# Reshaping a minibinder against a TetR/AcrR family regulator

A glutamate near the end of a helix marked this site on a TetR/AcrR family transcriptional regulator from Hyphomicrobiales. The starting design, a 63-residue minibinder, paired with its charge, leaned against it and hydrogen-bonded to its backbone.

Target sequence: MAEGSRRYHHGDLRGALIETAIATLDLSPDAEITLRGLAKEVGVSPMAPYAHFDDKDALLDAIAVEGFRALSTCMREALRALPDSAALDKALSALAAAYVDFGLKRPGLYRVMFARPAAPQGTVVRDAGEDVFAELVKQFSGSGQNARRDAELAWSMVHGLTLLVGTGFIKEGPDLDHHVVEIGQLLSINPMG

Starting binder: SEEIIRVIYKGKLYIVRAEKLKQKGDKYLMRVTYKGKRYILLLKKEKNGNYTVLRPVDLPPPQ

Co-folded model of the target and the binder:
């Protein structure tokens, strides 16, 4: 292992470690991520990652942060594909579709994201998750007084759906497509407060 | 154990030095050296022997 192997395109080792870990989870969703394993794959000494991550938990938190950012991006892109005049049920269905698709196509990353604690307030995982939450809150802000509560329920429903599909309790295909549309419809007509 | 591979990305051909780190089916995690920089790429090997990139990456153009 050569110390000069830190010449990655980001210019720093921290980014290379996170990028490698995420690529590993995308290739092998059940992979166990370790600092020593990443050091080997990146081509640095076994101790080099500890300059950037105190322990495995710090690394897993950083992976989760990038996962939430990627998820938020997918959701924002789905909204951008809709006309500005799109009805609330269409916006919620598009967000639900993007969310579920992300979790099903990137199950290893999704697993790590939701295995990390988001409490207390101010943690890096909590802050990154707020981007997902903000996309949902925006949809309810014009519909009533309890936009935050409505967004929490919407997130709970899409997260639950993602897990039930991922475990096989709900099948992919037409049934899932129907559920996604109905989530948008149900949430748009249910005055939650 | 580096090899030379052909990678197609955004319609352009890259001929790069690569080391296989992990493989699952036709998908490969590889450490690639290109224009003096290292990249960790998730690749799919196509039937014609070329590789395609499965996640966005900031590769300088080949020219």
């Amino acid at each position: 292992m050569a110390e000069g192997s830190r010449r990655y395109h980001h210019g720093d080792l921290r980014g290379a470690l996170i990028e490698t870990a995420i690529a590993t989870l995308d290739l092998s969703p059940d992979a166990e991520i370790t600092l020593r394993g990443l050091a080997k794959e990146v081509g640095v000494s076994p101790m080099a990652p500890y300059a950037h991550f105190d322990d495995k938990d710090a690394l897993l938190d950083a992976i989760a942060v990038e996962g939430f950012r990627a998820l938020s991006t997918c959701m924002r892109e789905a909204l951008r594909a809709l006309p500005d005049s799109a009805a609330l049920d269409k916006a919620l269905s598009a967000l639900a579709a993007a969310y579920v698709d992300f979790g099903l196509k990137r199950p290893g990353l999704y697993r790590v994201m939701f295995a990390r604690p988001a409490a207390p307030q101010g943690t890096v995982v909590r802050d990154a998750g707020e981007d997902v939450f903000a996309e949902l809150v925006k949809q309810f802000s014009g519909s009533g007084q309890n936009a935050r509560r409505d967004a929490e329920l919407a997130w709970s429903m899409v997260h639950g759906l993602t897990l039930l599909v991922g475990t096989g309790f709900i099948k992919e295909g037409p049934d899932l497509d129907h559920h996604v549309v109905e989530i948008g419809q149900l949430l748009s007509i249910n005055p939650m407060g | 154990s580096e090899e030379i591979i052909r990678v197609i990305y955004k319609g352009k051909l890259y001929i790069v030095r690569a080391e296989k780190l992990k493989q699952k089916g036709d998908k490969y995690l590889m450490r690639v050296t290109y224009k003096g920089k290292r990249y960790i790429l998730l690749l799919k090997k196509e039937k014609n022997g070329n590789y395609t990139v499965l996640r966005p990456v900031d590769l300088p153009p080949p020219q």

Every structure here was computed, and every verdict on binding came from a prediction rather than a measurement.

That glutamate was target E41. The binder's strands also covered a helical stretch of the target from T20 to L27 and reached an N-terminal segment around target Y8. Each step made substitutions in the reference, meaning the best design up to that point.

## Step 1: K22→R and V57→I

Binder K22, on strand 2, formed a salt bridge with target E41, while binder V57, on strand 5, had no lasting contact with the target. With K22→R and V57→I, predicted binding was essentially unchanged, and the starting design remained the reference.

The arginine kept the salt bridge and also reached target T24 and L27, and binder R38 gained a hydrogen bond to the backbone of target V42. The isoleucine found no partner. The added contacts brought no evident benefit, perhaps because lysine already supplied the useful charge.

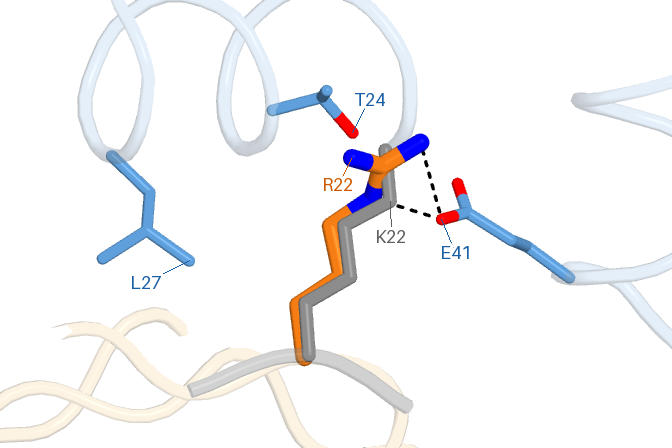
Binder K22→R beside target T24, L27 and E41, with the old side chain gray, the new one orange and the target's residues blue. Only one of the repeated predictions is pictured each time, with dashes for its possible hydrogen bonds; the description keeps to bonds found in a majority of the models.

## Step 2: K22→M, I40→Y and R55→W

K22→M removed the binder's charge opposite target E41. I40→Y enlarged a strand 4 residue lying against target Y8 and T20, and R55→W replaced a strand 5 arginine that touched target I22 near the like-charged R106.

The variant ranked worse and was dropped. It could not be placed reliably on the target, so its contacts were unknown. Either the lost salt bridge or the added aromatic bulk could have been responsible.

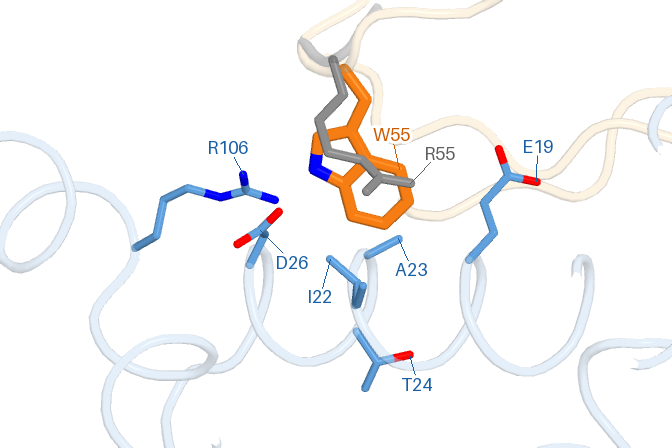
Binder R55→W, overlaid on the earlier design's pose, with target E19, I22, A23, T24, D26 and R106.

## Step 3: L29→F and K37→E

Binder L29, on strand 3, rested on target A23, and binder K37, on strand 4, lay against target H9. Together, L29→F and K37→E made the modelled interaction weaker, and neither was kept.

No dependable pose emerged. An alanine lets a partner come very close to a helix, so phenylalanine may have been too large for the space, though the charge reversal could also have mattered.

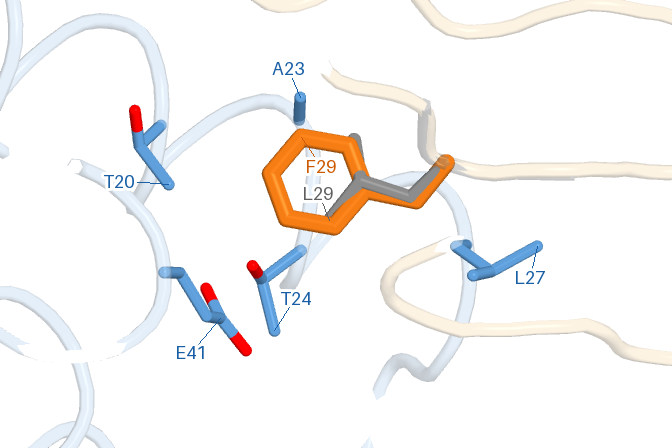
Binder L29→F, superimposed on the earlier pose, near target T20, A23, T24, L27 and E41.

## Step 4: R31→E, I40→F and D58→E

R31→E changed a binder strand 3 residue that hydrogen-bonded to the backbone of target E41. I40→F put a ring where isoleucine met target Y8 and T20, and D58→E lengthened a strand 5 side chain that only grazed target H9.

This design was predicted to bind more weakly, so the reference stood. The variant's placement was uncertain, but glutamate cannot donate a hydrogen bond to a backbone carbonyl as arginine can, and it might also have repelled target E41.

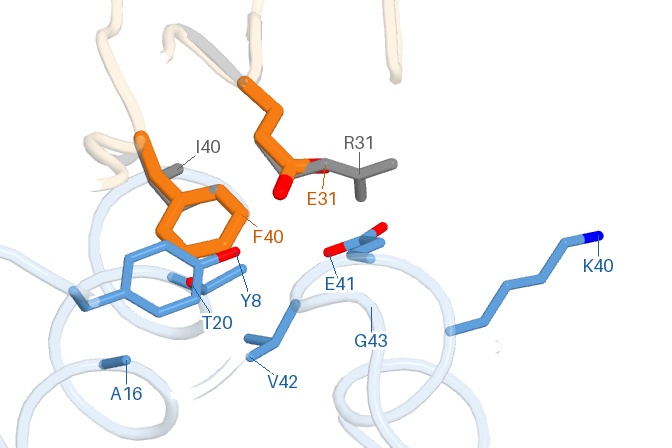
Binder I40→F and R31→E, laid onto the earlier pose, with target Y8, A16, T20 and K40 through G43.

## Step 5: L29→Q and R31→L

On binder strand 3, L29→Q made the residue covering target A23 polar, while R31→L made the hydrogen-bond partner of the target E41 backbone nonpolar. Predicted binding was weaker, and the pair was discarded.

The prediction did not settle on a clear arrangement. Each substitution plausibly worked against its surroundings, since glutamine is costly to bury against a methyl group and a leucine side chain offers no hydrogen bond.

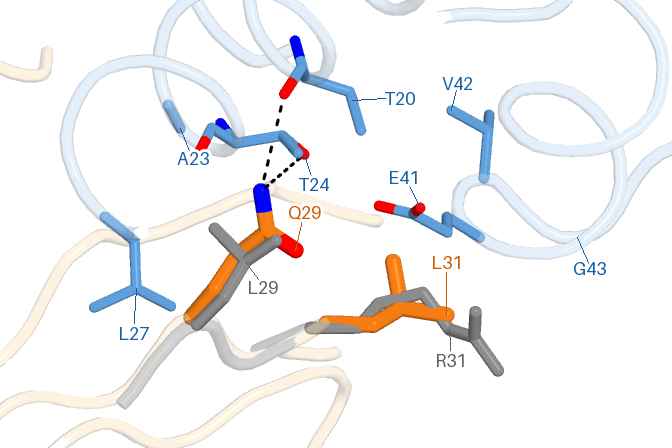
Binder L29→Q and R31→L among target T20, A23, T24, L27 and E41 through G43.

## Step 6: Y39→F and I40→V

Both substitutions trimmed binder strand 4. Y39→F took the hydroxyl off a ring that touched target H9, and I40→V shortened the side chain against target Y8 and T20. The result ranked better and became the reference.

Binder V40 sat against target T20 and V42, while F39 had no persistent contact. Binder L29 gained target T24, and binder R31 gained a hydrogen bond to the backbone of target K40. Binder R38 gave up its backbone pairing with target R7 and H9 and bonded to the backbone of target G43. The smaller valine may have let the sheet settle against the helices, which would fit the weaker variants with aromatics at this position, but its effect was not separated from that of Y39→F.

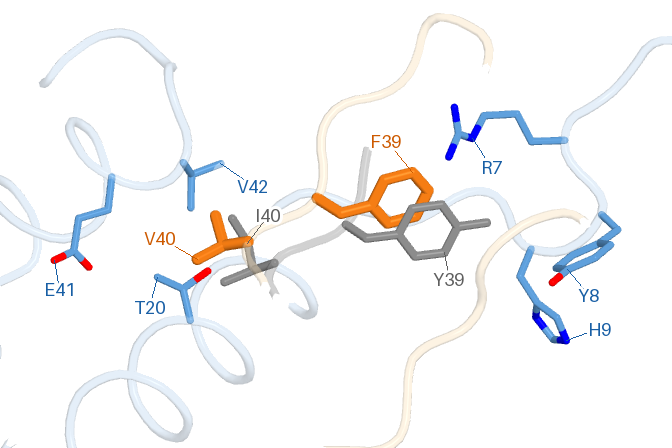
Binder I40→V and Y39→F with target R7, Y8, H9, T20, E41 and V42.

## Step 7: Y34→D, L42→W and R55→F

In the new reference, binder R55 formed salt bridges with target E19 and D26 and lay across I22 and A23. Binder L42, on strand 4, touched target L27, and binder Y34, on strand 3, had no regular partner. After Y34→D, L42→W and R55→F, the modelled interaction got far weaker, and the variant was set aside.

There was no trustworthy pose to inspect. Phenylalanine could not have kept the salt bridges, and tryptophan may have crowded the target helix.

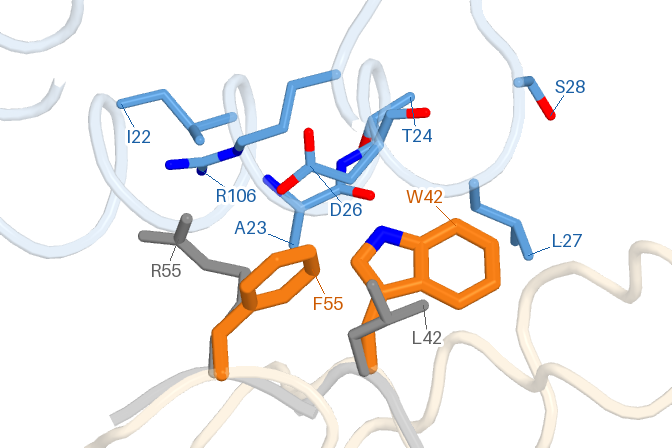
Binder R55→F and L42→W, overlaid on the earlier pose, near target I22, A23, D26, L27 and R106.

## Step 8: F39→Y, R55→M and L59→E

R55→M put a flexible, neutral side chain in place of the binder arginine bridging target E19 and D26. F39→Y and the loop substitution L59→E altered binder residues with no stable hold on the target.

The design ranked far worse and was not retained. Its position on the target was unresolved. Methionine can mimic arginine's greasy stem but lacks its charge, so the missing salt bridges were a likely cause.

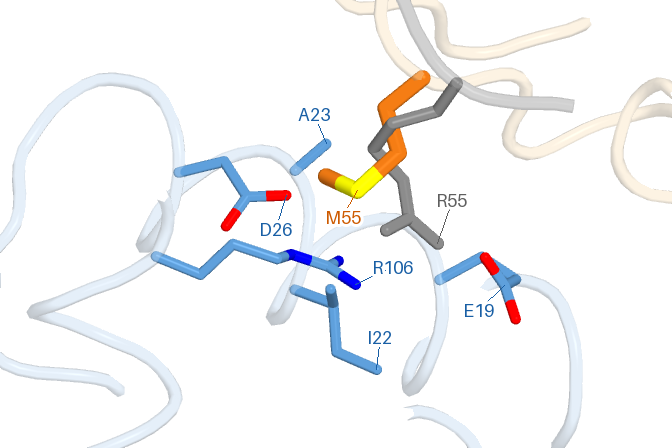
Binder R55→M, placed on the earlier pose, beside target E19, I22, A23, D26 and R106.

## Step 9: K22→M, L29→R and R38→V

Binder K22 paired with target E41, binder L29 covered target A23 and T24, and binder R38 bonded to the backbone of target G43. With K22→M, L29→R and R38→V, the design was predicted to bind far more weakly, leaving the reference in place.

The complex could not be modelled with confidence. These substitutions removed polar partners and put a charge into a closely packed spot, and any of them might have hurt.

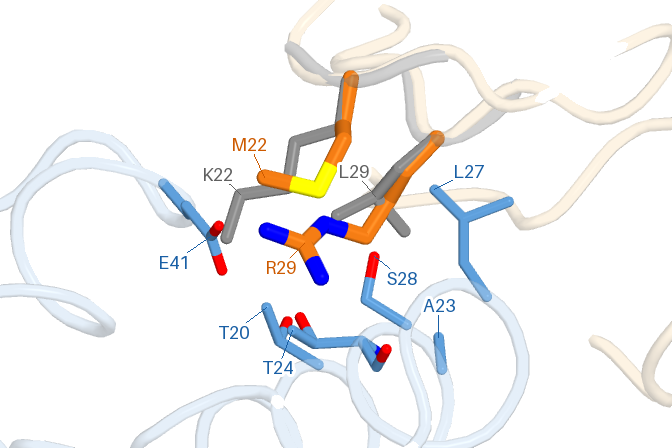
Binder L29→R and K22→M, superimposed on the earlier pose, with target T20, A23, T24, L27 and E41.

## Step 10: I4→E, K27→R and F39→Y

Binder K27, on strand 3, only brushed target L27, and neither binder I4, on strand 1, nor F39 held a steady contact. I4→E, K27→R and F39→Y made predicted binding stronger. All three were carried forward, restoring the original tyrosine at position 39.

Binder R27 lay against target L27 and hydrogen-bonded to the backbone of target D26, while the other two new residues stayed unengaged. Arginine's longer reach was the most visible explanation, although it was not tested alone.

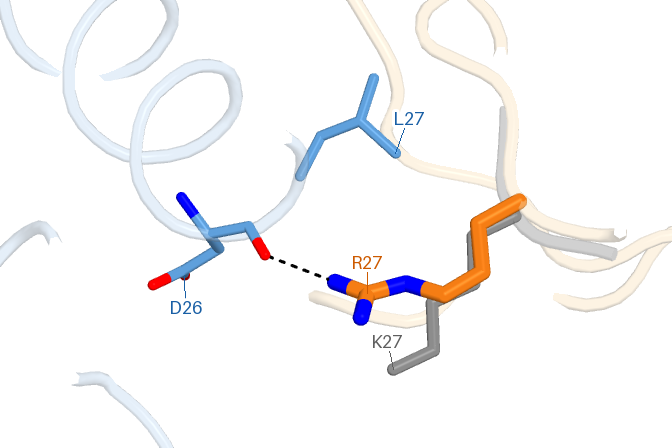
Binder K27→R next to target D26 and L27.

## Step 11: Q23→K, L42→Y and R55→K

Q23→K changed a binder strand 2 residue at the fringe of target L27, and L42→Y enlarged the leucine against target D26 and L27. R55→K kept a positive charge at the binder position bridging target E19 and D26.

Predicted binding was far weaker, and the reference stayed as it was. No reliable pose showed why. Lysine may have been unable to span the acids as arginine's broad tip did, or the tyrosine may have been too bulky.

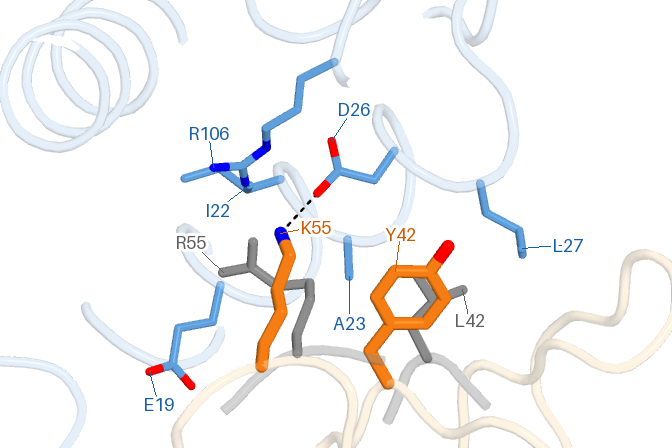
Binder R55→K and L42→Y with target E19, I22, A23, D26, L27 and R106.

## Step 12: R27→V and R31→N

Binder R27 hydrogen-bonded to the target backbone at D26, and binder R31 did so at K40 and E41. Shortened by R27→V and R31→N, the design ranked far worse and was dropped.

Its binding geometry was uncertain. A valine side chain cannot hydrogen-bond, and asparagine was probably too short to reach the same backbone atoms.

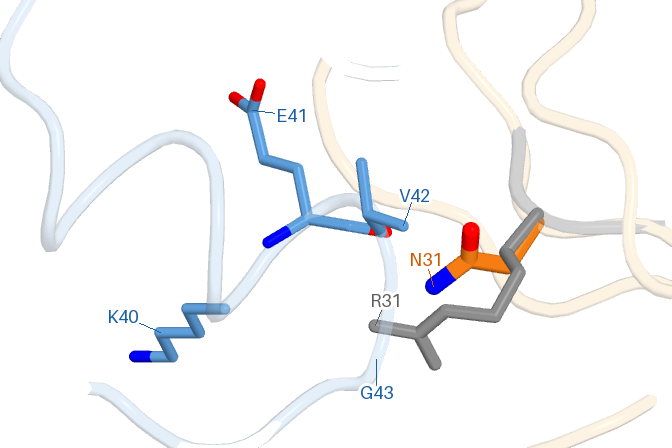
Binder R31→N, laid onto the earlier pose, near target K40, E41, V42 and G43.

## Step 13: R38→S and L42→G

By now binder R38 made only glancing contact with target G43, while binder L42 rested on target D26 and L27. The modelled interaction got much weaker with R38→S and L42→G, so neither was adopted.

The prediction gave no firm placement. Glycine was the likelier culprit, because it removes a packing side chain and tends to destabilize strands, but the serine could have contributed.

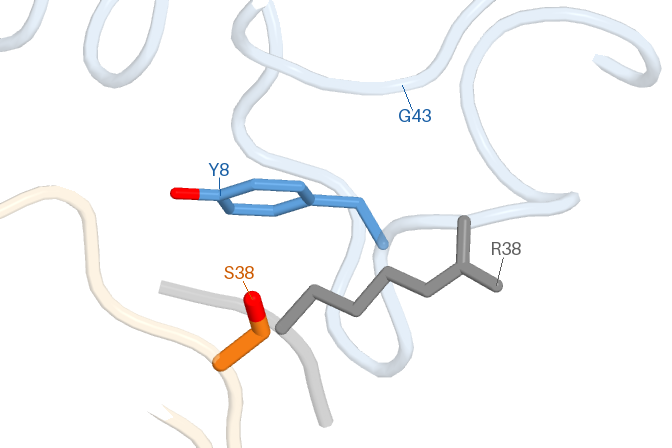
Binder R38→S with target Y8 and G43.

## Step 14: Y28→M and R55→W

Y28→M replaced a binder strand 3 residue that skimmed target L27. R55→W exchanged the binder arginine linking target E19 and D26 for a large ring. The variant was predicted to bind more weakly and was not kept.

Binder W55 leaned on target D26 and R106, and binder M28 had no lasting contact. Removing the like charge near target R106 apparently did not make up for losing the salt bridges.

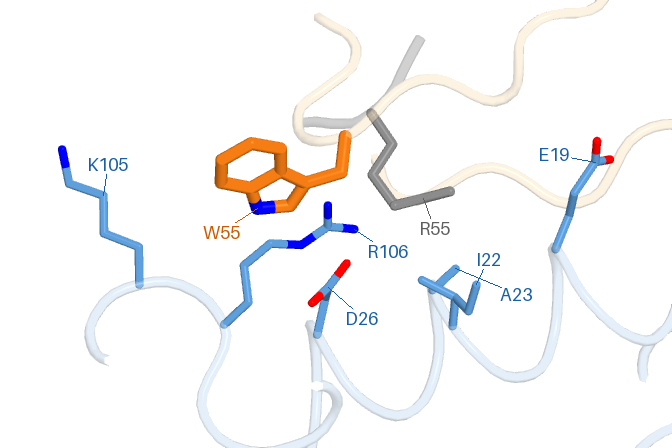
Binder R55→W among target E19, I22, A23, D26, K105 and R106.

## Step 15: V7→I, K22→R and R55→Y

Binder V7, on strand 1, had no consistent target partner, binder K22 paired with target E41, and binder R55 paired with target E19 and D26. The combination of V7→I, K22→R and R55→Y ranked worse, and the reference held.

Binder R22 kept its salt bridge and added target T24 and L27, binder R38 picked up target Y8, and the isoleucine stayed idle. Binder Y55 touched target D26 and R106 without salt bridges. Since K22→R had appeared harmless in step 1, suspicion fell mainly on the tyrosine.

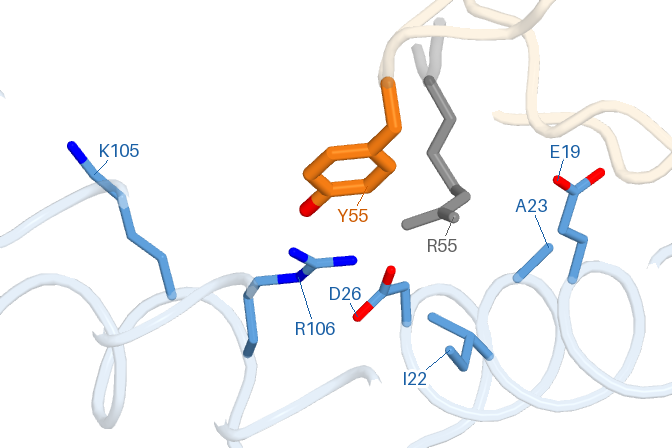
Binder R55→Y beside target E19, I22, A23, D26, K105 and R106.

## Step 16: K10→E, K12→E and P56→L

K10→E and K12→E reversed charges in a binder loop and on strand 2, and P56→L replaced a proline in strand 5. None of the old residues had a steady contact with the target. This design was predicted to bind far more tightly and became the reference.

The pose shifted. Binder L56 formed backbone-to-backbone hydrogen bonds with target R6 and Y8 and lay against R7. Binder K22 gained target T24, binder V57 reached target A16, and binder R38 bonded to the backbone of target V42. Meanwhile, binder V40 lost target V42, and binder R55 lost target I22.

Proline lacks a backbone NH, so replacing it probably freed strand 5 to pair with the target's N-terminal strand. The new glutamates made no persistent contacts, though they may have helped through overall charge.

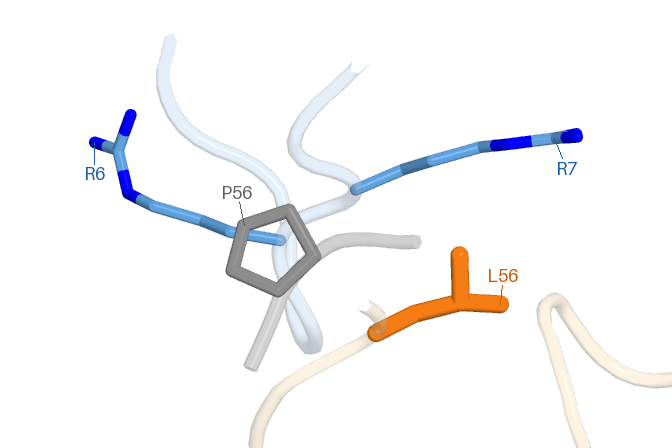
Binder P56→L with target R6 and R7, the earlier binder overlaid on the variant's pose.

## The final design

The step 16 design was the best overall, ranking far better than the start, with a confidently predicted interface. It carried I4→E, K10→E, K12→E, K27→R, I40→V and P56→L.

Final binder: SEEEIRVIYEGELYIVRAEKLKQKGDRYLMRVTYKGKRYVLLLKKEKNGNYTVLRLVDLPPPQ

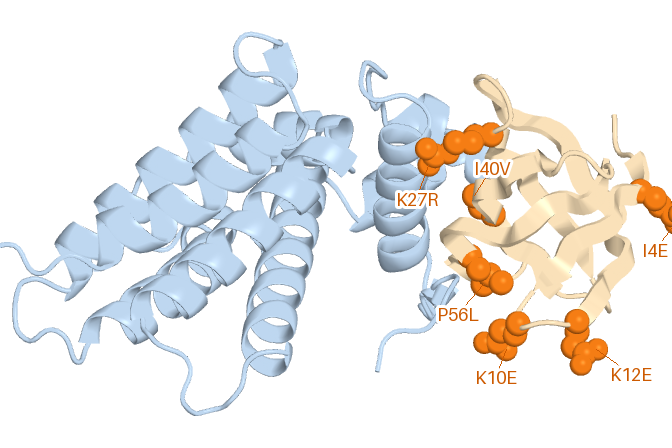
The whole final complex, with the target pale blue, the binder pale orange and the side chains that differ from the start as orange spheres.

## What this target wants from a binder

The predictions favored a binder strand able to pair with the target's backbone at R6 and Y8, with leucine rather than proline at binder position 56. Binder D58 extended that pairing and formed a salt bridge with target R7.

They also favored long, positive side chains. Binder R55 bridged target E19 and D26, and every variant replacing it ranked worse, even with lysine. Binder R31 reached the target backbone at K40 and E41, and either lysine or arginine at binder position 22 served target E41. Arginine at binder position 27 accompanied a gain, though it was not among the final contacts.

Against the helix, modest nonpolar residues fared best: binder L29 on target A23, V40 on target T20 and L42 on target L27. Because substitutions always came in groups, each single-position lesson remained an inference. Still, the predictions argued against aromatics at those three positions, polar residues at 29, glycine at 42, and giving up the binder arginines at 31 and 55.